The starting design is a 118-residue nanobody directed at a lumazine-binding protein from Flavobacteriaceae, possibly a single domain of it. All structures and outcomes here are computational predictions, and real binding may differ.

Target: MFKKSFKVNGQEDIDDFMLMIDATYHKYSDLTRKDFFAKNSEKIFKTNNSDKLEFEIKNQSLNKIKNLYFTNIFKVDIQILNIDFDLSIIKIKHNFFNQKGELCAILSCNIHWYVKVMTY

Starting nanobody: QVQLVQSGGGLVQAGGSLRLSCAASVRIANILAFGWYRQAPGKQRELVADISLLGFTKYADSGKGRFTISRDNAKNTVYLQMNRLKPEDTAVYYCHADFLTSEVDDAWGQGTQVTVSS

Structure prediction before any mutation:
Amino acid sequence: MFKKSFKVNGQEDIDDFMLMIDATYHKYSDLTRKDFFAKNSEKIFKTNNSDKLEFEIKNQSLNKIKNLYFTNIFKVDIQILNIDFDLSIIKIKHNFFNQKGELCAILSCNIHWYVKVMTY
Amino acid sequence: QVQLVQSGGGLVQAGGSLRLSCAASVRIANILAFGWYRQAPGKQRELVADISLLGFTKYADSGKGRFTISRDNAKNTVYLQMNRLKPEDTAVYYCHADFLTSEVDDAWGQGTQVTVSS
């Protein structure tokens, strides 16, 4: 399973109670997903030119289970749940784990892809 | 370890069709890419077809226009539809999968015999 480790270490990442805010979950999910696509480009796209494709994040949902606080270390994974080829949508789940390996949050999103316009 | 279980081979007359299937065990999380390979006696294993995560395909010339690879991500299963089979298609066919996990890069199926009689 593809995973990345992070630390809650910025004032922009937390609220006044030192809790990780929703925007921070989205930020680290995005970083994990972008790194995953970059590292697996051939297996995902077959071609080595992802510049021919555009991606748009559709529908996102965040379910928080256990709190993450300032200075906590956590891991974010990526899981491909489904691909709808007719709609060109990838359904993705990101699980967030604390240092004890406990599930702290789940972020689900849909990513639409489409081919840039061809030129002659 | 991940197990790939193949089915669908056998004996068929020239001009006939077969559909090969390969299912991954439920213990794996995600499969990035699938491929079908074949090996005839005395020959090296060769790619027949592969399919990426987003469904982009590549076919070897020997099967182009006759063979179709497809995948069902919900079932972690890959298929090879083989039409207008020829005696030279006789081989052991292997499925192959690339994974997301860092512990195992890939896995191979057990192989299935396809025999095309003239």

Residues are numbered sequentially along each chain, without an antibody numbering scheme. The binder's CDR2 lies along the target's helical stretch K43 to F45, with binder S52, L53 and L54 hydrogen bonding to its backbone. L53 and L54 also reach hydrophobic residues on the target's strands, while binder D50, F56 and K58 surround target K46. From CDR1, N30 meets target Q79 and I80, and L32 and A33 rest against target K43. From CDR3, D98 forms a salt bridge with K43, and L100 touches target F36.

## Design 1

Q: How does the binder fare with L53→V and F56→V, both in CDR2?

A: It ranks lower than the start. Binder L53 had contacted target I44, I80 and I83, and F56 had covered target F45 and K46. With the valines, the model finds no reliable placement. Shorter side chains may fail to reach these surfaces, though the two changes cannot be judged separately.

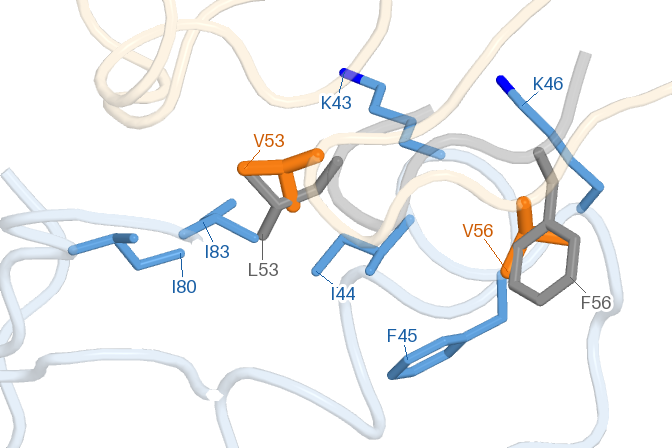
L53→V and F56→V near target I44, F45, K46, I80 and I83, with old side chains in gray, new ones in orange and target residues in blue. In every panel, a dashed line is a polar contact in that particular model; a bond that most other predictions lack is treated as absent in the text.

## Design 2

Q: What does L100→Y do in CDR3?

A: It is expected to enhance affinity, and this design becomes the running best. Tyrosine keeps leucine's contact with target F36 and adds a hydrogen bond to the backbone of target I80. The site seems to suit a ring that can lie against a phenylalanine while holding out a hydroxyl.

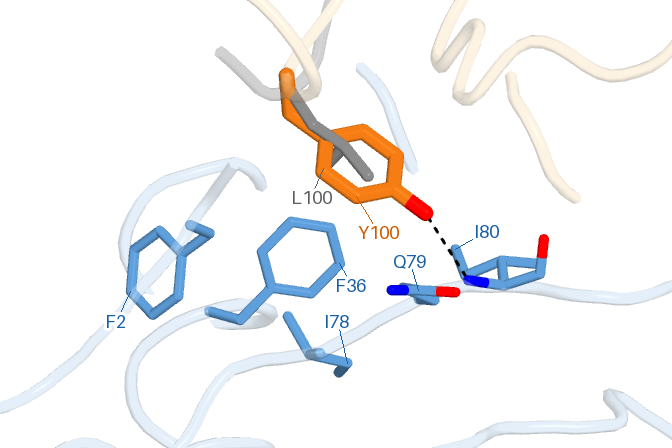
L100→Y beside target F2, F36 and I80.

## Design 3

Q: What follows from N30→Y in CDR1?

A: The ranking is essentially unchanged, so N30 stays. In the running best, the asparagine only grazes target Q79 and I80, whereas tyrosine rests against I80 and I83. The added hydrophobic contact brings no clear predicted benefit.

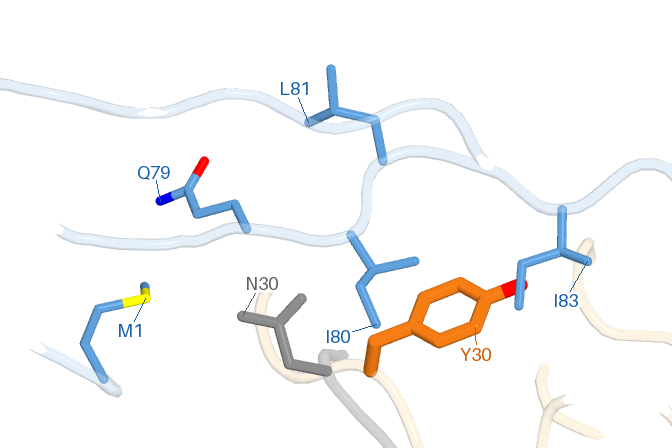
N30→Y near target Q79, I80 and I83.

## Design 4

Q: What happens when L32→V in CDR1 is paired with Y100→R in CDR3?

A: The pair is strongly disfavored by the calculation. Binder L32 had lain against target N40 and K43, and Y100 had linked target F36 and I80. The new complex is too uncertain to read. Lost reach at 32 or a positive charge on the hydrophobic surface at 100 could be responsible.

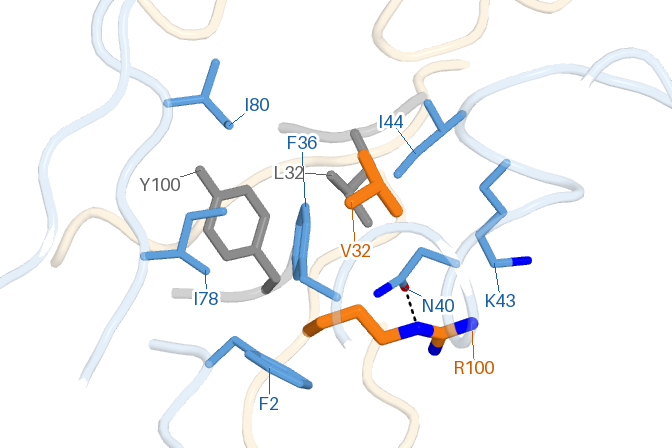
L32→V and Y100→R among target F36, N40, K43 and I80.

## Design 5

Q: What is the effect of L54→W in CDR2?

A: It is predicted to destabilize the complex severely. The leucine nestles among target I44, F45, I90 and W113, with its backbone bonded to I44. Tryptophan yields no trustworthy arrangement. The likely reason is size: this hydrophobic pocket accommodates leucine but may have no room for a double ring.

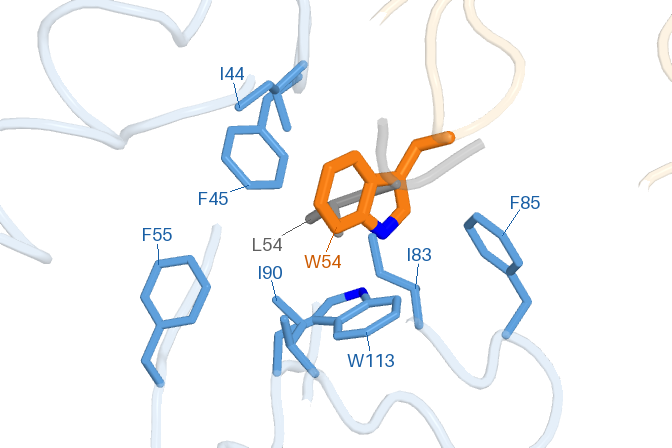
L54→W among target I44, F45, I90 and W113.

## Design 6

Q: How do S52→W in CDR2 and Y100→H in CDR3 compare with the running best?

A: Together they rank far lower. Binder S52 had donated a hydrogen bond to the backbone of target I44, and the model cannot place the altered binder with confidence. Tryptophan may crowd that close approach, and histidine may be too short to bridge target F36 and I80 as tyrosine does. Either could explain the drop.

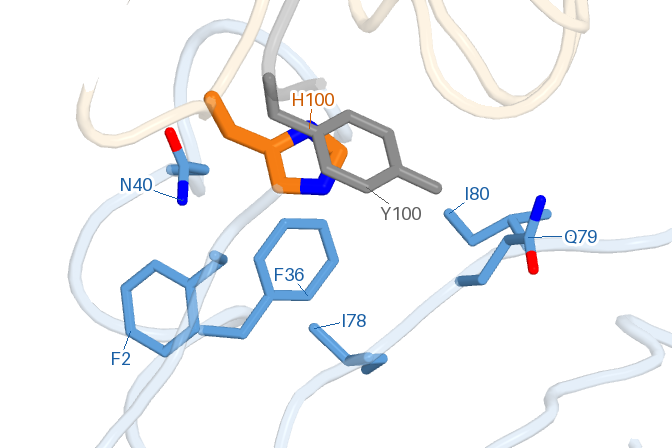
Y100→H near target F36 and I80.

## Design 7

Q: What comes of D50→W and G55→R, both in CDR2?

A: They are predicted to stabilize the complex, and both enter the running best. Binder 50 trades a salt bridge with target K46 for contact with E42, K43 and K46, whose aliphatic stems can support a broad ring. R55 lies against target F85, which glycine hardly reached.

Nearby, binder L54 gains contact with target I83, and T57 gains a backbone hydrogen bond to K46. CDR2 appears to seat more fully, but neither change can claim the credit alone.

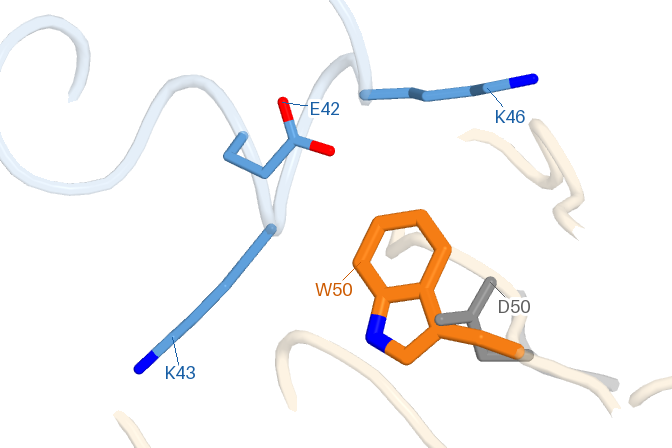
D50→W beside target E42, K43 and K46.

## Design 8

Q: Where does L53→Y in CDR2 leave the design?

A: It is expected to reduce affinity sharply. Binder L53 touches target I44 and I83 and shares a backbone hydrogen bond with K43. With tyrosine, no dependable binding mode emerges. A longer, rigid side chain probably fits poorly between the isoleucines and may pull the backbones apart.

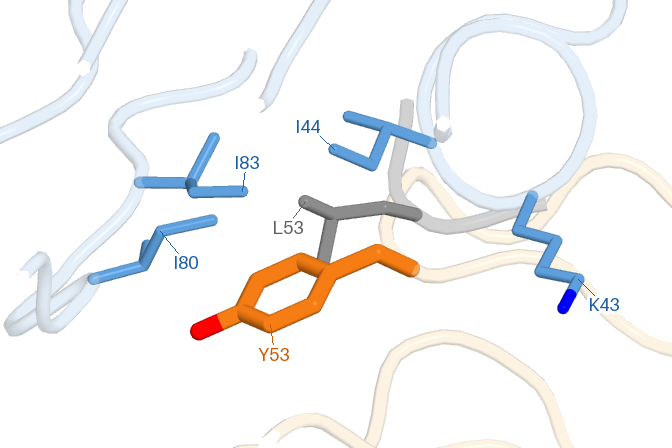
L53→Y among target K43, I44, I80 and I83.

## Design 9

Q: What is the result of A29→V and A33→Y in CDR1?

A: The design ranks lower. Binder 29 still only brushes target I80, and 33 still contacts K43. The differences appear in CDR2: S52 gains target F45 and F56 gains V115, but W50 loses E42, L54 loses F45, and T57 loses its bond to K46. Added bulk in CDR1 may shift the neighboring loop.

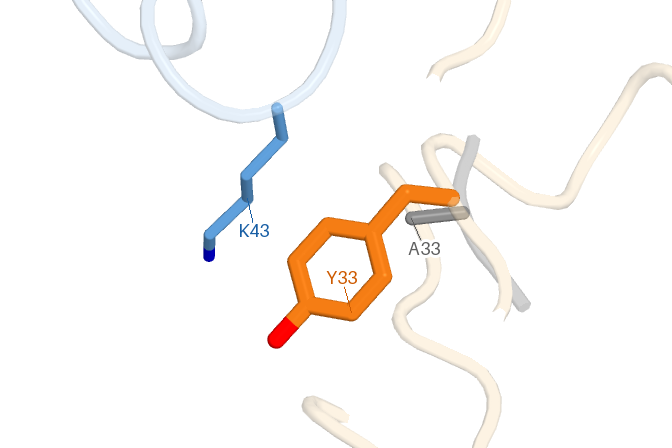
A33→Y beside target K43.

## Design 10

Q: What does the calculation make of N30→V in CDR1 with L53→W in CDR2?

A: It strongly disfavors them. Binder N30 had made only glancing contact with target I80, while L53 sat against I44 and I83. The resulting placement is unreliable. Crowding at 53 is the likelier cause, since tyrosine alone there was also disfavored, but the valine may contribute.

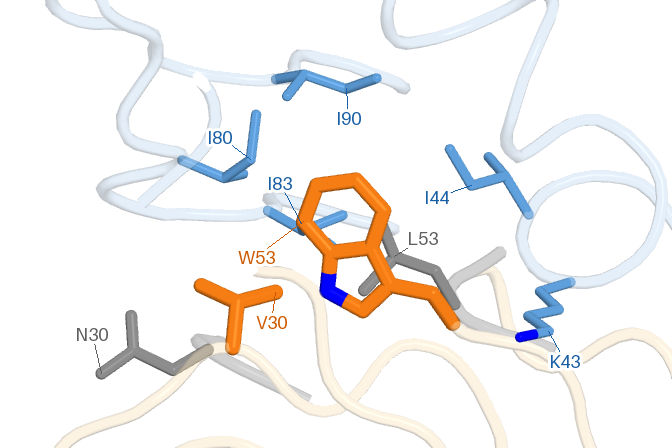
L53→W and N30→V near target I44, I80 and I83.

## Design 11

Q: What if L53→Y in CDR2 is combined with Y100→I in CDR3?

A: The design ranks far lower. In the running best, binder Y100 contacts target F36, bonds to the backbone of I80 and has a backbone hydrogen bond with F2. Isoleucine lacks both ring and hydroxyl, and no credible complex is predicted. L53→Y had this effect alone, so little can be learned about isoleucine.

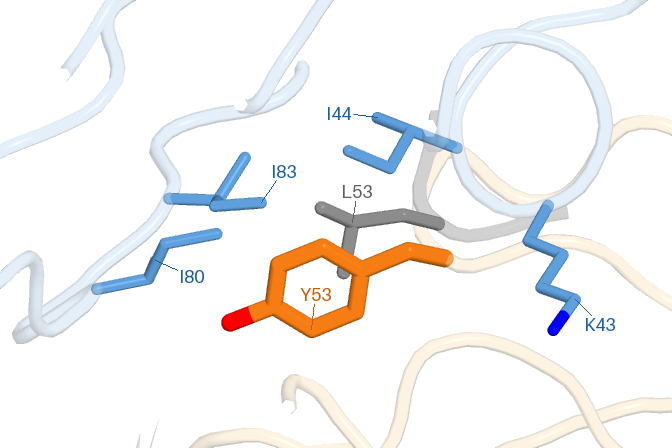
L53→Y near target K43, I44 and I83.

## Design 12

Q: How does K58→H in CDR2 affect the design?

A: The calculation is about neutral, and lysine is kept. Binder K58 has a salt bridge with target E42 and rests against K46. Histidine loses the bridge and scarcely meets K46, and binder W50 also loses touch with K46. The salt bridge therefore seems to contribute little.

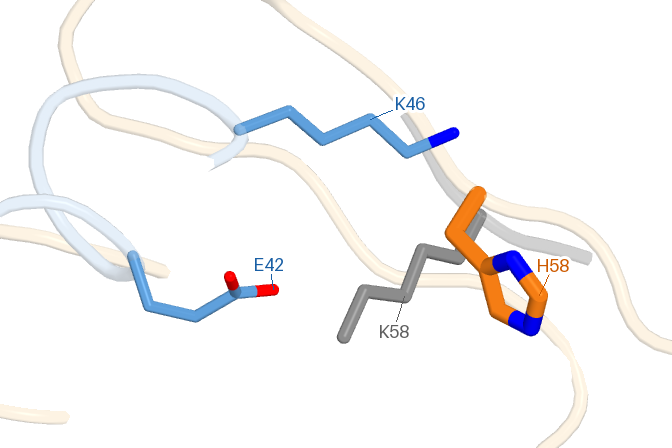
K58→H beside target E42 and K46.

## Design 13

Q: What do F56→V in CDR2 and T101→I in CDR3 bring?

A: They are expected to reduce affinity greatly. Binder F56 spans the target's F45, K46 and L53, whereas valine reaches only K46. Position 101 just skims target M1 with either side chain. Losing the ring is the more plausible cause, consistent with design 1, although F56→V is not isolated in either.

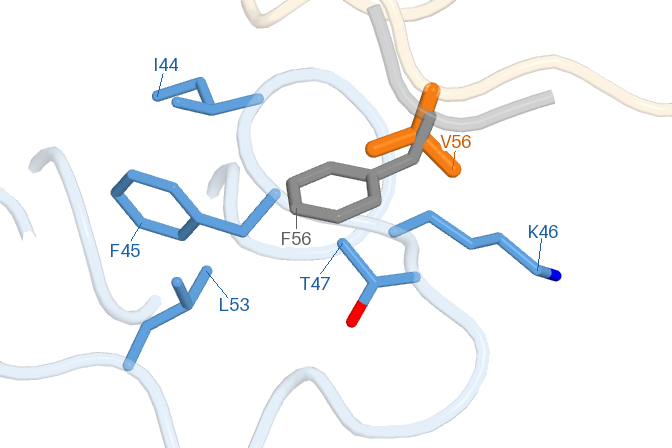
F56→V beside the target's F45, K46 and L53.

## Design 14

Q: What is the outcome of R55→Y in CDR2?

A: It is predicted to destabilize the complex. Both side chains contact target F85, but with tyrosine, binder L54 loses target F45 and I90, and F56 loses K46. Binder K58 also comes near the like charge of K46. Flexible arginine may be able to meet F85 without displacing its neighbors.

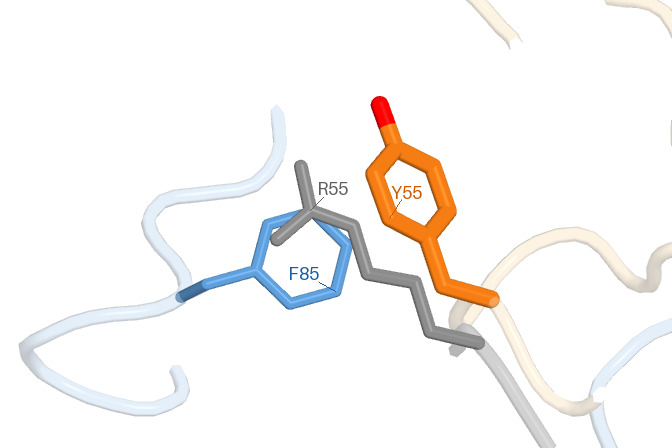
R55→Y beside target F85.

## Design 15

Q: How does the binder respond to K58→E in CDR2 and T101→R in CDR3?

A: It ranks higher, and both changes join the running best. Where threonine hardly touched target M1, R101 forms a salt bridge with target D77, bonds to the backbone of I78 and lies against Q79. Binder E58 keeps contact with target K46 but replaces a salt bridge to E42 with a like-charge approach. The contacts point to arginine as the source of the gain, though it is not tested alone.

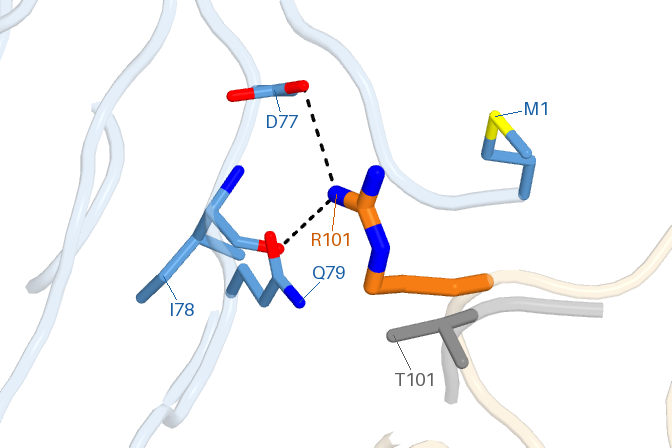
T101→R near target M1, D77, I78 and Q79.

## Design 16

Q: What happens with E58→K in CDR2 and S102→N in CDR3?

A: The combination is disfavored by the calculation. K58 regains its salt bridge with target E42, but N102 lacks serine's backbone bond to target M1. CDR3 rearranges: R101 now bonds to M1 and loses D77 and I78, while Y100 exchanges its backbone bond with target F2 for side-by-side contact. This disruption plausibly outweighs the restored bridge.

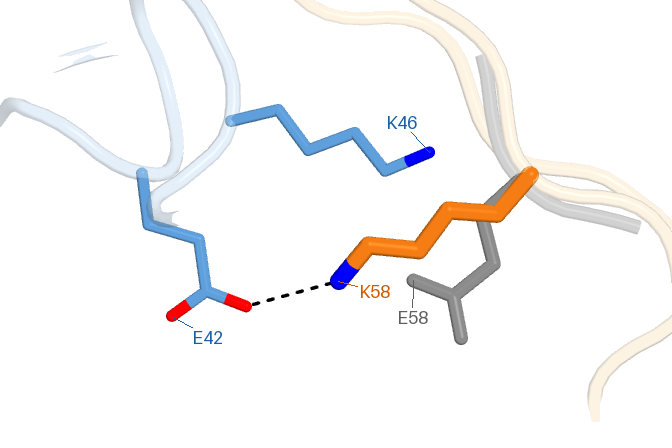
E58→K beside target E42 and K46.

## What the target wants

The best design overall is design 15, carrying D50→W, G55→R, K58→E, L100→Y and T101→R. It ranks far higher than the start, and its interface is predicted with confidence.

Final nanobody: QVQLVQSGGGLVQAGGSLRLSCAASVRIANILAFGWYRQAPGKQRELVAWISLLRFTEYADSGKGRFTISRDNAKNTVYLQMNRLKPEDTAVYYCHADFYRSEVDDAWGQGTQVTVSS

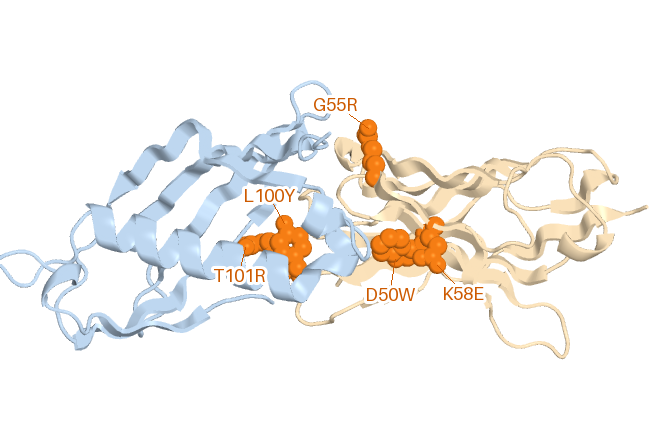
The final complex, with the target in pale blue, the binder in pale orange and side chains that differ from the start as orange spheres.

The predictions favor a CDR2 that hydrogen bonds along the backbone of target K43, I44 and K46, with a small serine at binder 52 and leucines at 53 and 54 fitting the hydrophobic patch around target I44 and I83. Around that core, the preferred design has tryptophan at 50 across target E42, K43 and K46, arginine at 55 against F85, and phenylalanine at 56 over F45.

In CDR3, they favor tyrosine at 100 between target F36 and I80, and arginine at 101 reaching D77 and I78. Binder S102 holds the target's N terminus, while L32, A33 and D98 remain around target K43.

They argue against large aromatics at binder 53 and 54 and tyrosine at 55. Shrinking F56, enlarging S52 or A33, and replacing L32, Y100 or S102 also look risky, though that evidence comes from paired changes. Positions 30 and 58 appear more tolerant, and an extra contact or salt bridge there need not improve predicted affinity.